How does a small helical protein grip a surface where oily side chains lie among charged ones? It must cover the nonpolar patches without leaving nearby charges cut off from both water and partners. Here a 90-residue minibinder with two helices faces that problem on subunit R of a type II restriction endonuclease from the Bacteroidota/Chlorobiota group.

Target, possibly one domain of the protein: MNEKILPLFTEEKTIKKIQNKLPKLFQIAELESQRAGKVGMEVGSIRERIIVSLLVYKFGERNVETEIPITEPEVDVKLFGDSISIKTKTGNSYTGVKLIWTVDAENAVEFQNTYKPSCDIIFVKINWGSKGGLFYIPLEIQLEVFQLLGRENYIKLPSKGTKRILNLMHLKDGLTYGIKNKFI

Starting binder: DLEKILKSFSFYSKKLNKILEALKKAQKELEKKLEILEDKDDDKEDDEEEDEEFKKLKRKFKKTLKNTEKARFKIERKVIRKAFKYLESD

Backbone model:
């Protein structure tokens, strides 16, 4: 666990800033992501860069590495030298977070057979008109859930076999830090 | 103010999408050439040398990857800066 991230979730002034500003930025990003259309490779989205900007705002530019080479495909940002992946999910469910997009069924099976959690996750739950939030999922918690569920229950192939979806069954409540509030 | 951010994000999103399409196009050309080589001649299996045209396409793809990475970083920096200024305000 990277304890240096904890002030993002525990300091009242920071929490209020997030609750007041972040939902509006995500509303804007949602409008643009609907237009962007996604085919093929995973790409850093504007939503991910909003979270990176939040990290820079809270912790300072010197502690946040924002330009991650393509050779580290699961890493979206580094904070105090620690690798972090940023994931977003729209709707009420906390499962079905997409790990990879591919049209190649053999590549999808190979990914399912070889994947393991490798870095911390910042997870953004976008639920318009209801509860959403910003969550931190330490690598150790991911590994515990991975061991508990087993590979085939943690990572599921899509029904059509063209995509892989992370089955992040549930965030462990006692180890997950989050701001649960209003996305319109 | 939020309307200016919306216009900026729309502009940056369009540029990011063009970068992705360029990379995807280069990848498809490489995959198409590989498929043709696999269909042409199975008797070449003992030669580990790559076809010269395929080597050229691989080099072109690597260069495209590097150039699109630089362009992506530039645009992402602008997104980060715009969001940062909004977070910093009031």
């Amino acid at each position: 666990m990277n304890e240096k991230i904890l002030p993002l979730f525990t300091e009242e002034k920071t929490i209020k800033k997030i609750q007041n500003k972040l939902p509006k930025l995500f509303q804007i990003a949602e409008l643009e992501s609907q237009r962007a259309g996604k085919v093929g490779m995973e790409v850093g989205s504007i939503r991910e860069r909003i979270i990176v900007s939040l990290l820079v705002y809270k912790f300072g530019e010197r502690n946040v590495e924002t330009e991650i080479p393509i050779t580290e495909p699961e890493v979206d940002v580094k904070l105090f030298g620690d690798s972090i992946s940023i994931k977003t999910k729209t709707g009420n469910s906390y499962t079905g977070v997409k790990l990879i997009w591919t049209v190649d069924a053999e590549n999808a099976v190979e990914f399912q057979n070889t994947y393991k959690p490798s870095c911390d996750i910042i997870f953004v739950k976008i639920n318009w008109g209801s509860k959403g939030g910003l969550f931190y999922i330490p690598l150790e918690i991911q590994l515990e859930v991975f061991q508990l569920l087993g590979r085939e229950n943690y990572i599921k192939l899509p029904s059509k076999g063209t995509k892989r979806i992370l089955n992040l069954m549930h965030l462990k409540d006692g180890l997950t830090y989050g701001i649960k509030n209003k996305f319109i | 103010d939020l309307e200016k951010i919306l216009k900026s994000f729309s502009f940056y999103s369009k540029k990011l999408n063009k970068i992705l399409e360029a990379l995807k196009k280069a990848q498809k050309e490489l995959e198409k050439k590989l498929e043709i080589l696999e269909d042409k001649d199975d008797d070449k299996e003992d030669d580990e040398e790559e076809d010269e045209e395929f080597k050229k396409l691989k080099r072109k793809f690597k260069k495209t990857l590097k150039n699109t990475e630089k362009a992506r970083f530039k645009i992402e920096r602008k997104v980060i800066r715009k969001a940062f200024k909004y977070l910093e305000s009031d």

All structures and outcomes here are computed predictions, untested by experiment. Each round mutates the template, the best binder so far.

## Round 1

Binder L6 touches target I28, while F73, R77 and F84 on helix 2 meet target E67/I68, E67 and V56/Y57, respectively. What does L6M/F73I/R77L/F84L do?

Prediction: It is expected to reduce affinity sharply, and the template stays. No reliable pose emerges, so contacts cannot explain the loss.

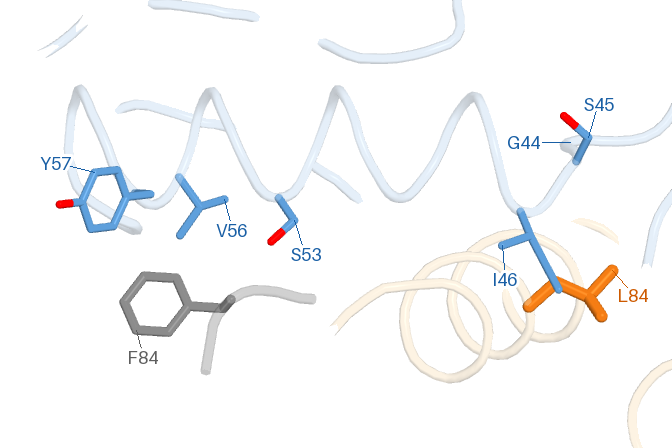
F84L overlaid on the template's pose near target S53, V56 and Y57, with the old side chain gray, the new orange and target residues blue. In every panel, a dashed line is a polar contact in that particular model; the text goes by what most predictions agree on, which may be fewer bonds.

## Round 2

Binder F9 lies against target L25, I28, I46 and I50. Binder E69 meets target P69/I70, E76 pairs with target R49, and Y86 covers target K21, K24 and L25. How does F9R/E69D/E76Q/Y86E fare?

Prediction: The set is predicted to be very harmful and is dropped. The pose is uncertain, though replacing two packed rings with charges may be costly.

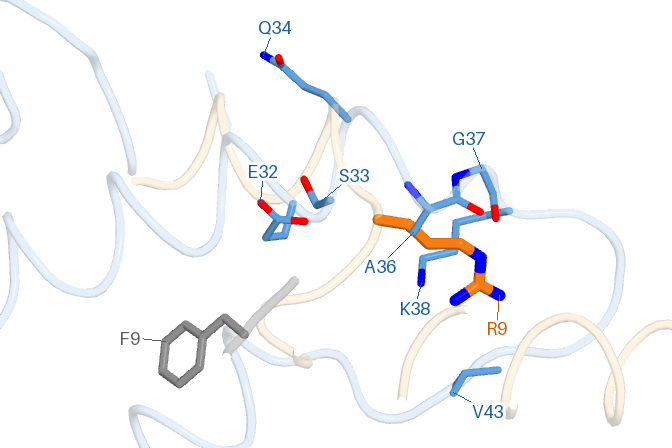
F9R overlaid on the template's pose near target E32, S33 and V43.

## Round 3

Binder F9 occupies the target's nonpolar I28/I46 patch, F84 covers target V56/Y57, and Y86 lies along target K21. What follows from F9Q/F84L/Y86F?

Prediction: Predicted binding is essentially unchanged, so the template stays. Binder L84 and F86 keep their packing partners, while Q9 only grazes target E32. The pose shifts, and new contacts from binder L2 and Y12 may compensate.

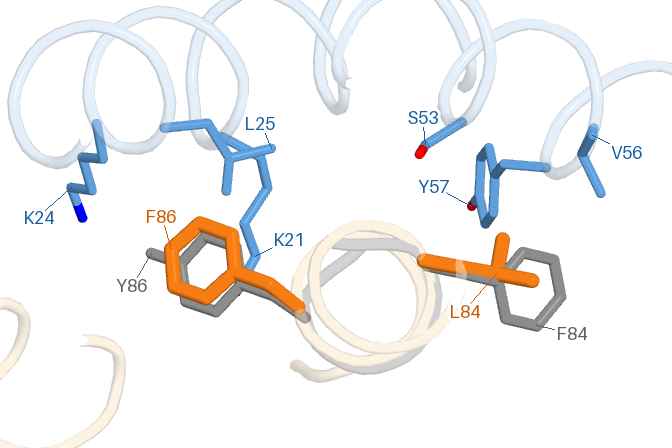
Y86F and F84L with target K21, K24, L25, V56 and Y57.

## Round 4

Binder L34 and E35 on helix 1 make no lasting target contact, while F73 rests on target E67 and I68. What is the effect of L34R/E35N/F73N?

Prediction: Predicted binding is improved, and this becomes the template. Binder N73 still touches target E67, R72 gains target I70, and R34 and N35 remain off the interface. A polar amide may suit the acidic neighbor, but no mutation is isolated.

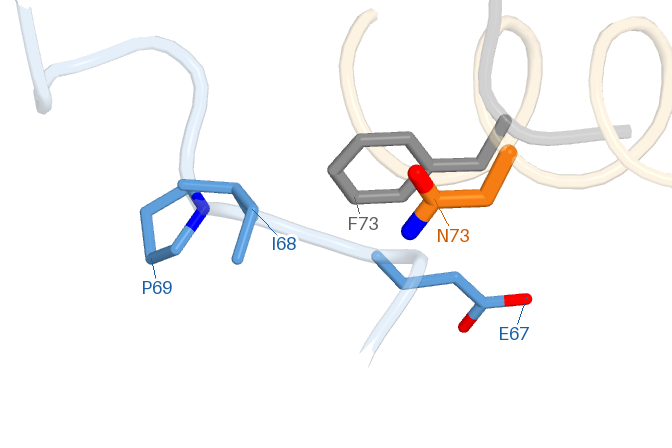
F73N beside target E67, I68 and P69.

## Round 5

Binder I5 touches target I28, S13 hydrogen-bonds to target E32, R77 pairs with target E67, and E88 brushes target K17 and Y57. How does I5V/S13D/R77E/E88Y compare?

Prediction: It is predicted to be deleterious and is discarded. Binder V5 and Y88 both pack against the target, but E77 loses the salt bridge and D13 sits close to target E32. Repulsion between those last two acids plausibly contributes.

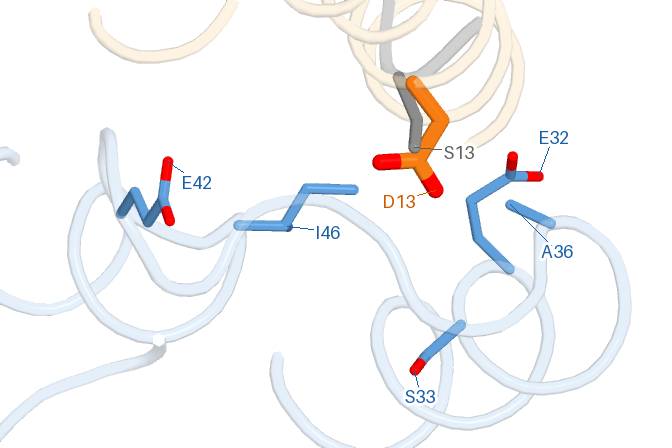
S13D near target E32, E42 and I46.

## Round 6

Binder I5 contacts target I28, R72 hydrogen-bonds to the backbone of target I68, and A83 just reaches target L25 and S53. What happens with I5L/R72F/A83L?

Prediction: Predicted binding is reduced, and the template holds. Binder L5 keeps target I28, while F72 touches target I70 but cannot donate the hydrogen bond. Binder L83 reaches target I50 as F9 loses it, which suggests crowding.

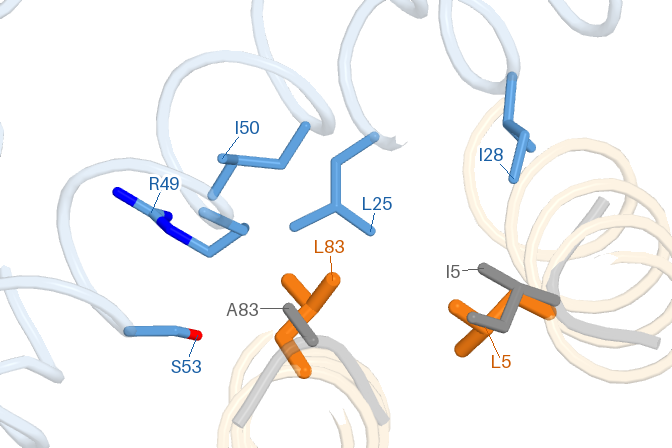
A83L and I5L with target L25, I28, R49, I50 and S53.

## Round 7

Binder L2 touches target I28, and binder Q27 has no steady partner. On helix 2, I80 meets target R49, V52, S53 and T66, and F84 covers target V56/Y57. What does L2E/Q27A/I80R/F84V bring?

Prediction: This set is expected to enhance affinity, and all four mutations enter the template. Binder E2 forms a salt bridge with target K24, and R80 forms one with target E61. Both still pack, and V84 keeps target V56/Y57. Adding charge pairs while retaining nonpolar contact probably helps, though the credit cannot be divided.

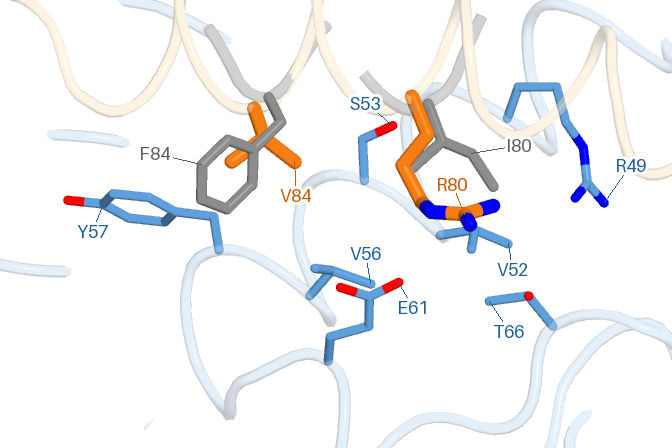
I80R and F84V with target S53, V56, Y57, E61 and T66.

## Round 8

Binder E69 hydrogen-bonds to the backbone of target I70, A83 skims target S53, and terminal D90 brushes target K17 and K21. Does E69D/A83H/D90N change anything?

Prediction: It is predicted to be harmful and is not kept. Binder D69 retains the bond, H83 gains no packing, and N90 makes a backbone hydrogen bond with target K21. Binder L6, T68 and Y86 each lose a contact, but the cause is unclear.

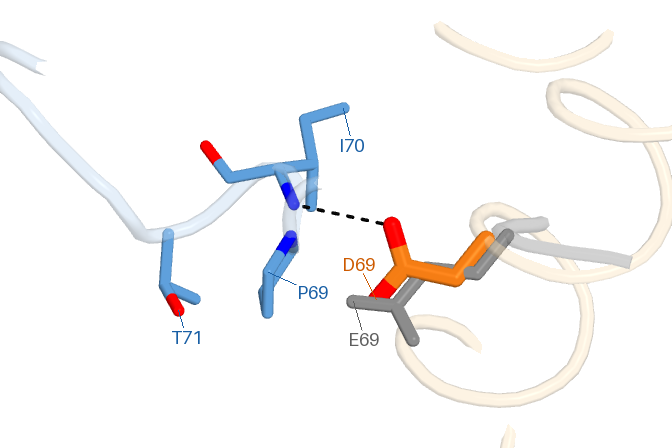
E69D beside target P69, I70 and T71.

## Round 9

Binder F9 fills the target's I28/I46 patch, and Y12 lies on target I46 and R49 while hydrogen-bonding to target S45. Binder S10 and D90 make only glancing contacts. What results from F9Q/S10K/Y12H/D90N?

Prediction: Predicted binding is greatly reduced, so the template stays. Binder K10 reaches target E32, but Q9 hardly meets the patch, H12 disengages, and the salt bridges of binder E2 and R80 disappear. Losing both large rings may leave helix 1 without an anchor.

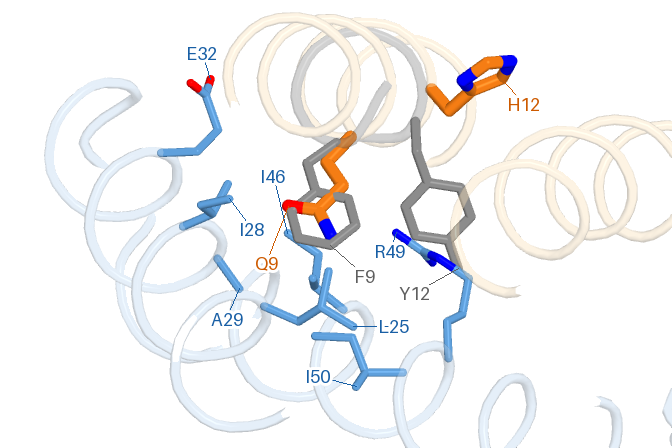
F9Q and Y12H with target I28, A29, I46, R49 and I50.

## Round 10

Binder F9 reaches as far as target I50, binder L20 and K24 graze target M41, and E88 rests on target Y57. How does F9H/L20S/K24R/E88R perform?

Prediction: It is expected to reduce affinity and is set aside. Binder R24 pairs with target E42 and R88 keeps target Y57, but H9 loses target I50. A smaller, more polar ring may fit this patch less well in this pose.

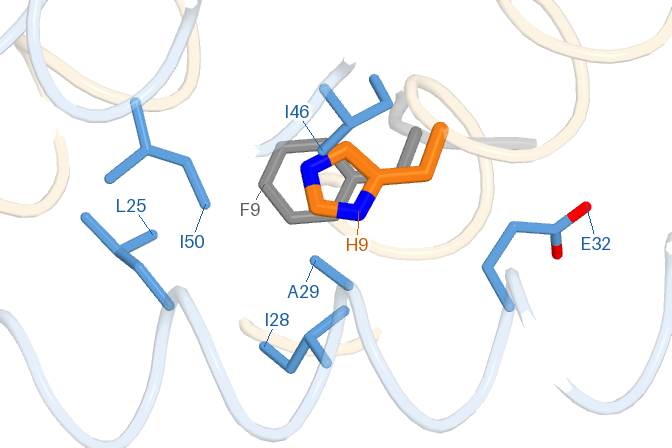
F9H among target I28, A29, E32, I46 and I50.

## Round 11

Binder E69 and R72 bond to the target's loop backbone at I70 and I68. Binder Y86 covers target K21, K24 and L25, and E88 touches target Y57. What about E69D/R72E/Y86W/E88V?

Prediction: The combination is predicted to be strongly deleterious and is dropped. Binder W86 and V88 remain in contact, but D69 and E72 release the loop and the pose shifts. Losing both loop hydrogen bonds is a likely contributor.

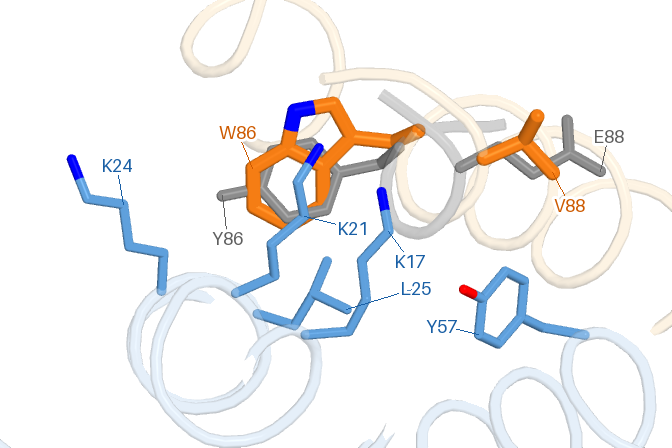
Y86W and E88V with target K21, K24, L25 and Y57.

## Round 12

Binder L6 and F9 both contact target I28 and E32, V84 meets target S53, V56 and Y57, and D47 in the binder's loop has no steady partner. Where does L6Y/F9Q/D47T/V84L lead?

Prediction: Predicted binding is much reduced, and the template stands. Binder Y6 and Q9 hydrogen-bond to target R35 and A29, respectively, but position 9 loses target I50 and R80 loses its salt bridge. Since Q9 and L84 are tolerated in round 3, their cost may depend on context.

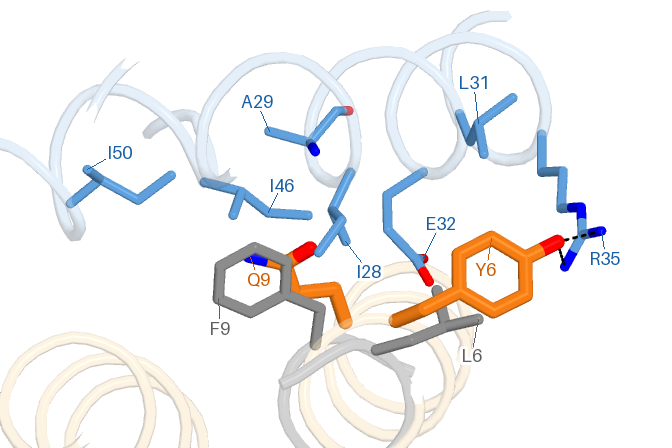
F9Q and L6Y with target I28, A29, E32, R35 and I46.

## Round 13

Binder I5 rests on target L25/I28 and L20 brushes target M41, while E76 and R80 pair with target R49 and E61. What does I5F/L20F/E76K/R80K do?

Prediction: These mutations are predicted to be harmful together and are not retained. Binder F20 gains packing and K80 keeps the salt bridge, but F5 disengages as the pose shifts. Binder K76 puts a positive charge against target R49, which is probably unfavorable.

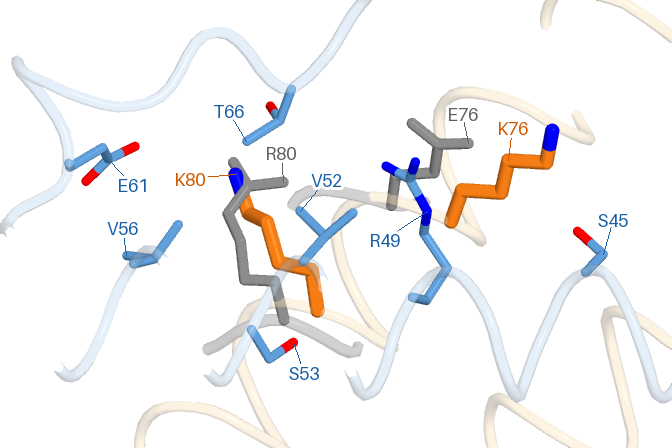
R80K and E76K with target R49, S53, E61 and T66.

## Round 14

Binder N17 touches target E42, N73 touches target E67, V84 covers target V56/Y57, and L87 nestles among target L25, L54 and Y57. How does N17Y/N73F/V84M/L87S fare?

Prediction: It is expected to reduce affinity greatly, leaving the template in place. Binder Y17 and F73 gain contacts, yet S87 loses its nonpolar partners and Y12 leaves target I46 and R49. Those losses may outweigh the gains.

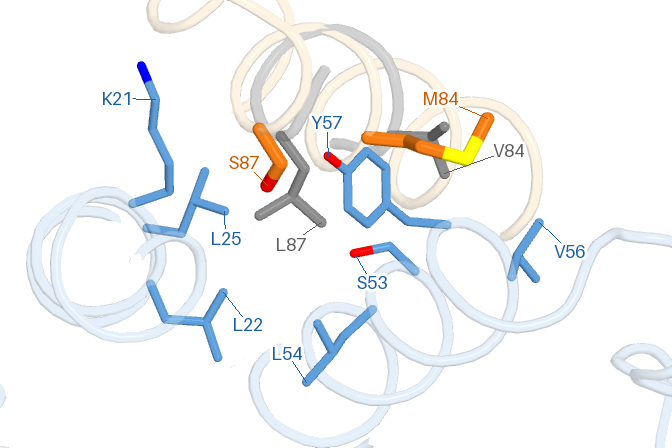
L87S and V84M with target L25, L54, V56 and Y57.

## Round 15

Binder L6 contacts target I28, L31 and E32, binder S13 scarcely reaches the target, and binder E31 has no steady contact. What comes of L6Y/S13M/E31N?

Prediction: The set is predicted to be neutral and is not adopted. Binder Y6 reaches target R35, and M13 spreads over target A29, S33, K38, E42 and I46. Contacts lost by binder E2 and F9 may offset this.

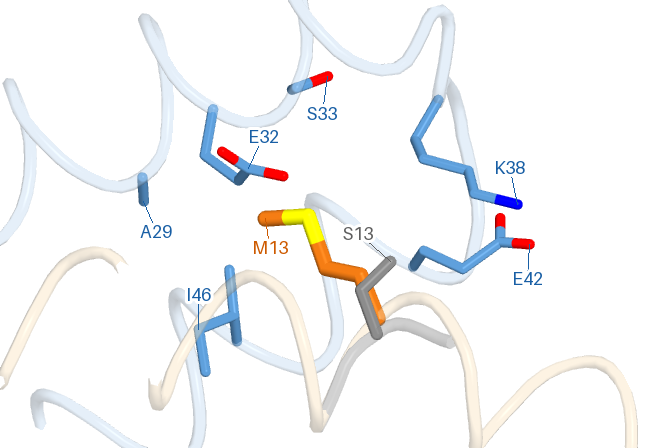
S13M among target A29, S33, K38, E42 and I46.

## Round 16

Binder K14 lacks a steady partner, N17 touches target E42, R77 pairs with target E67, and L87 meets target L25, L54 and Y57. What is the effect of K14Y/N17D/R77Q/L87A?

Prediction: Predicted binding is reduced, and the template stays. Binder Q77 loses the salt bridge, D17 approaches the like charge of target E42, and A87 falls short of target L25 and L54. Repulsion and lost packing are both plausible causes.

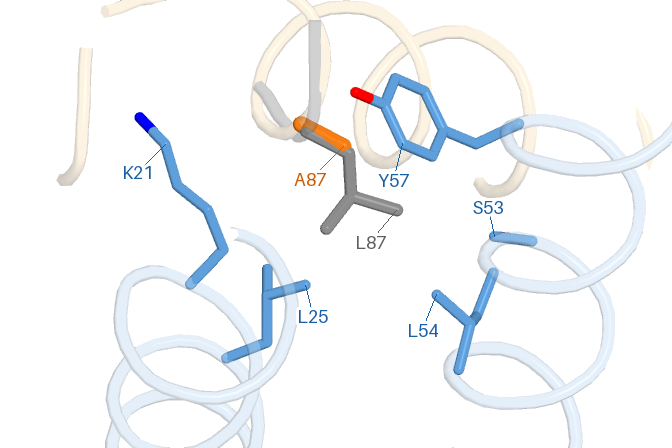
L87A with target L25, L54 and Y57.

## Round 17

Binder N17 contacts target E42, N73 and R77 contact target E67, and D90 grazes target K17 and K21. How does N17H/N73T/R77V/D90N compare?

Prediction: It is predicted to be harmless but brings no gain, so it is not kept. Binder H17 hydrogen-bonds to target E42, T73 keeps target E67, and V77 loses contact. The salt bridge at position 77 thus seems dispensable, or at least replaceable.

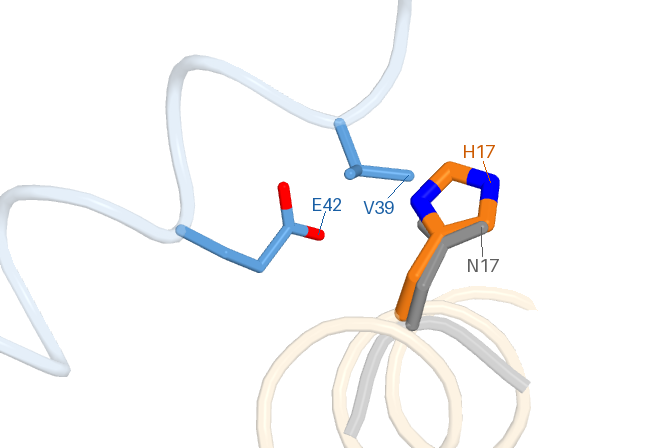
N17H beside target V39 and E42.

## What the target wants

The best design comes from round 7 and carries L2E/Q27A/L34R/E35N/F73N/I80R/F84V. Its predicted binding is greatly improved over the start, and its interface is modelled with confidence.

Final binder: DEEKILKSFSFYSKKLNKILEALKKAAKELEKKRNILEDKDDDKEDDEEEDEEFKKLKRKFKKTLKNTEKARNKIERKVRRKAVKYLESD

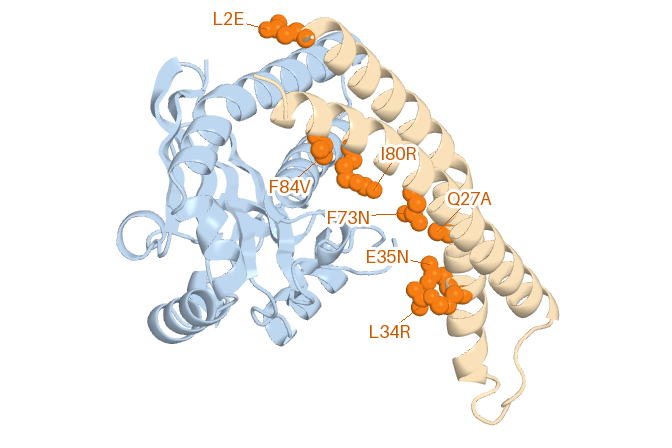
The final complex, with the target pale blue, the binder pale orange and mutated side chains as orange spheres.

The predictions favor a nonpolar core with complementary polar edges, although grouped mutations make each position's role an inference. On binder helix 1, they favor aromatic F9 and Y12 over the target's I28/I46/I50 patch, supported by nonpolar residues at 5 and 6. On helix 2, they favor a small residue at 83, a nonpolar one at 84, a ring at 86, and a leucine at 87 to reach target L25 and L54.

Around this core, binder E2, E76 and R80 pair with target K24, R49 and E61. Binder E69 and R72 hold the target's loop backbone, and a small polar residue suits binder position 73.

The predictions disfavor sets that put acids at binder 13 or 17, a positive charge at 76, bulk at 83 or a short side chain at 87. Polar replacements for binder F9 are risky, being tolerated only once, in a shifted pose.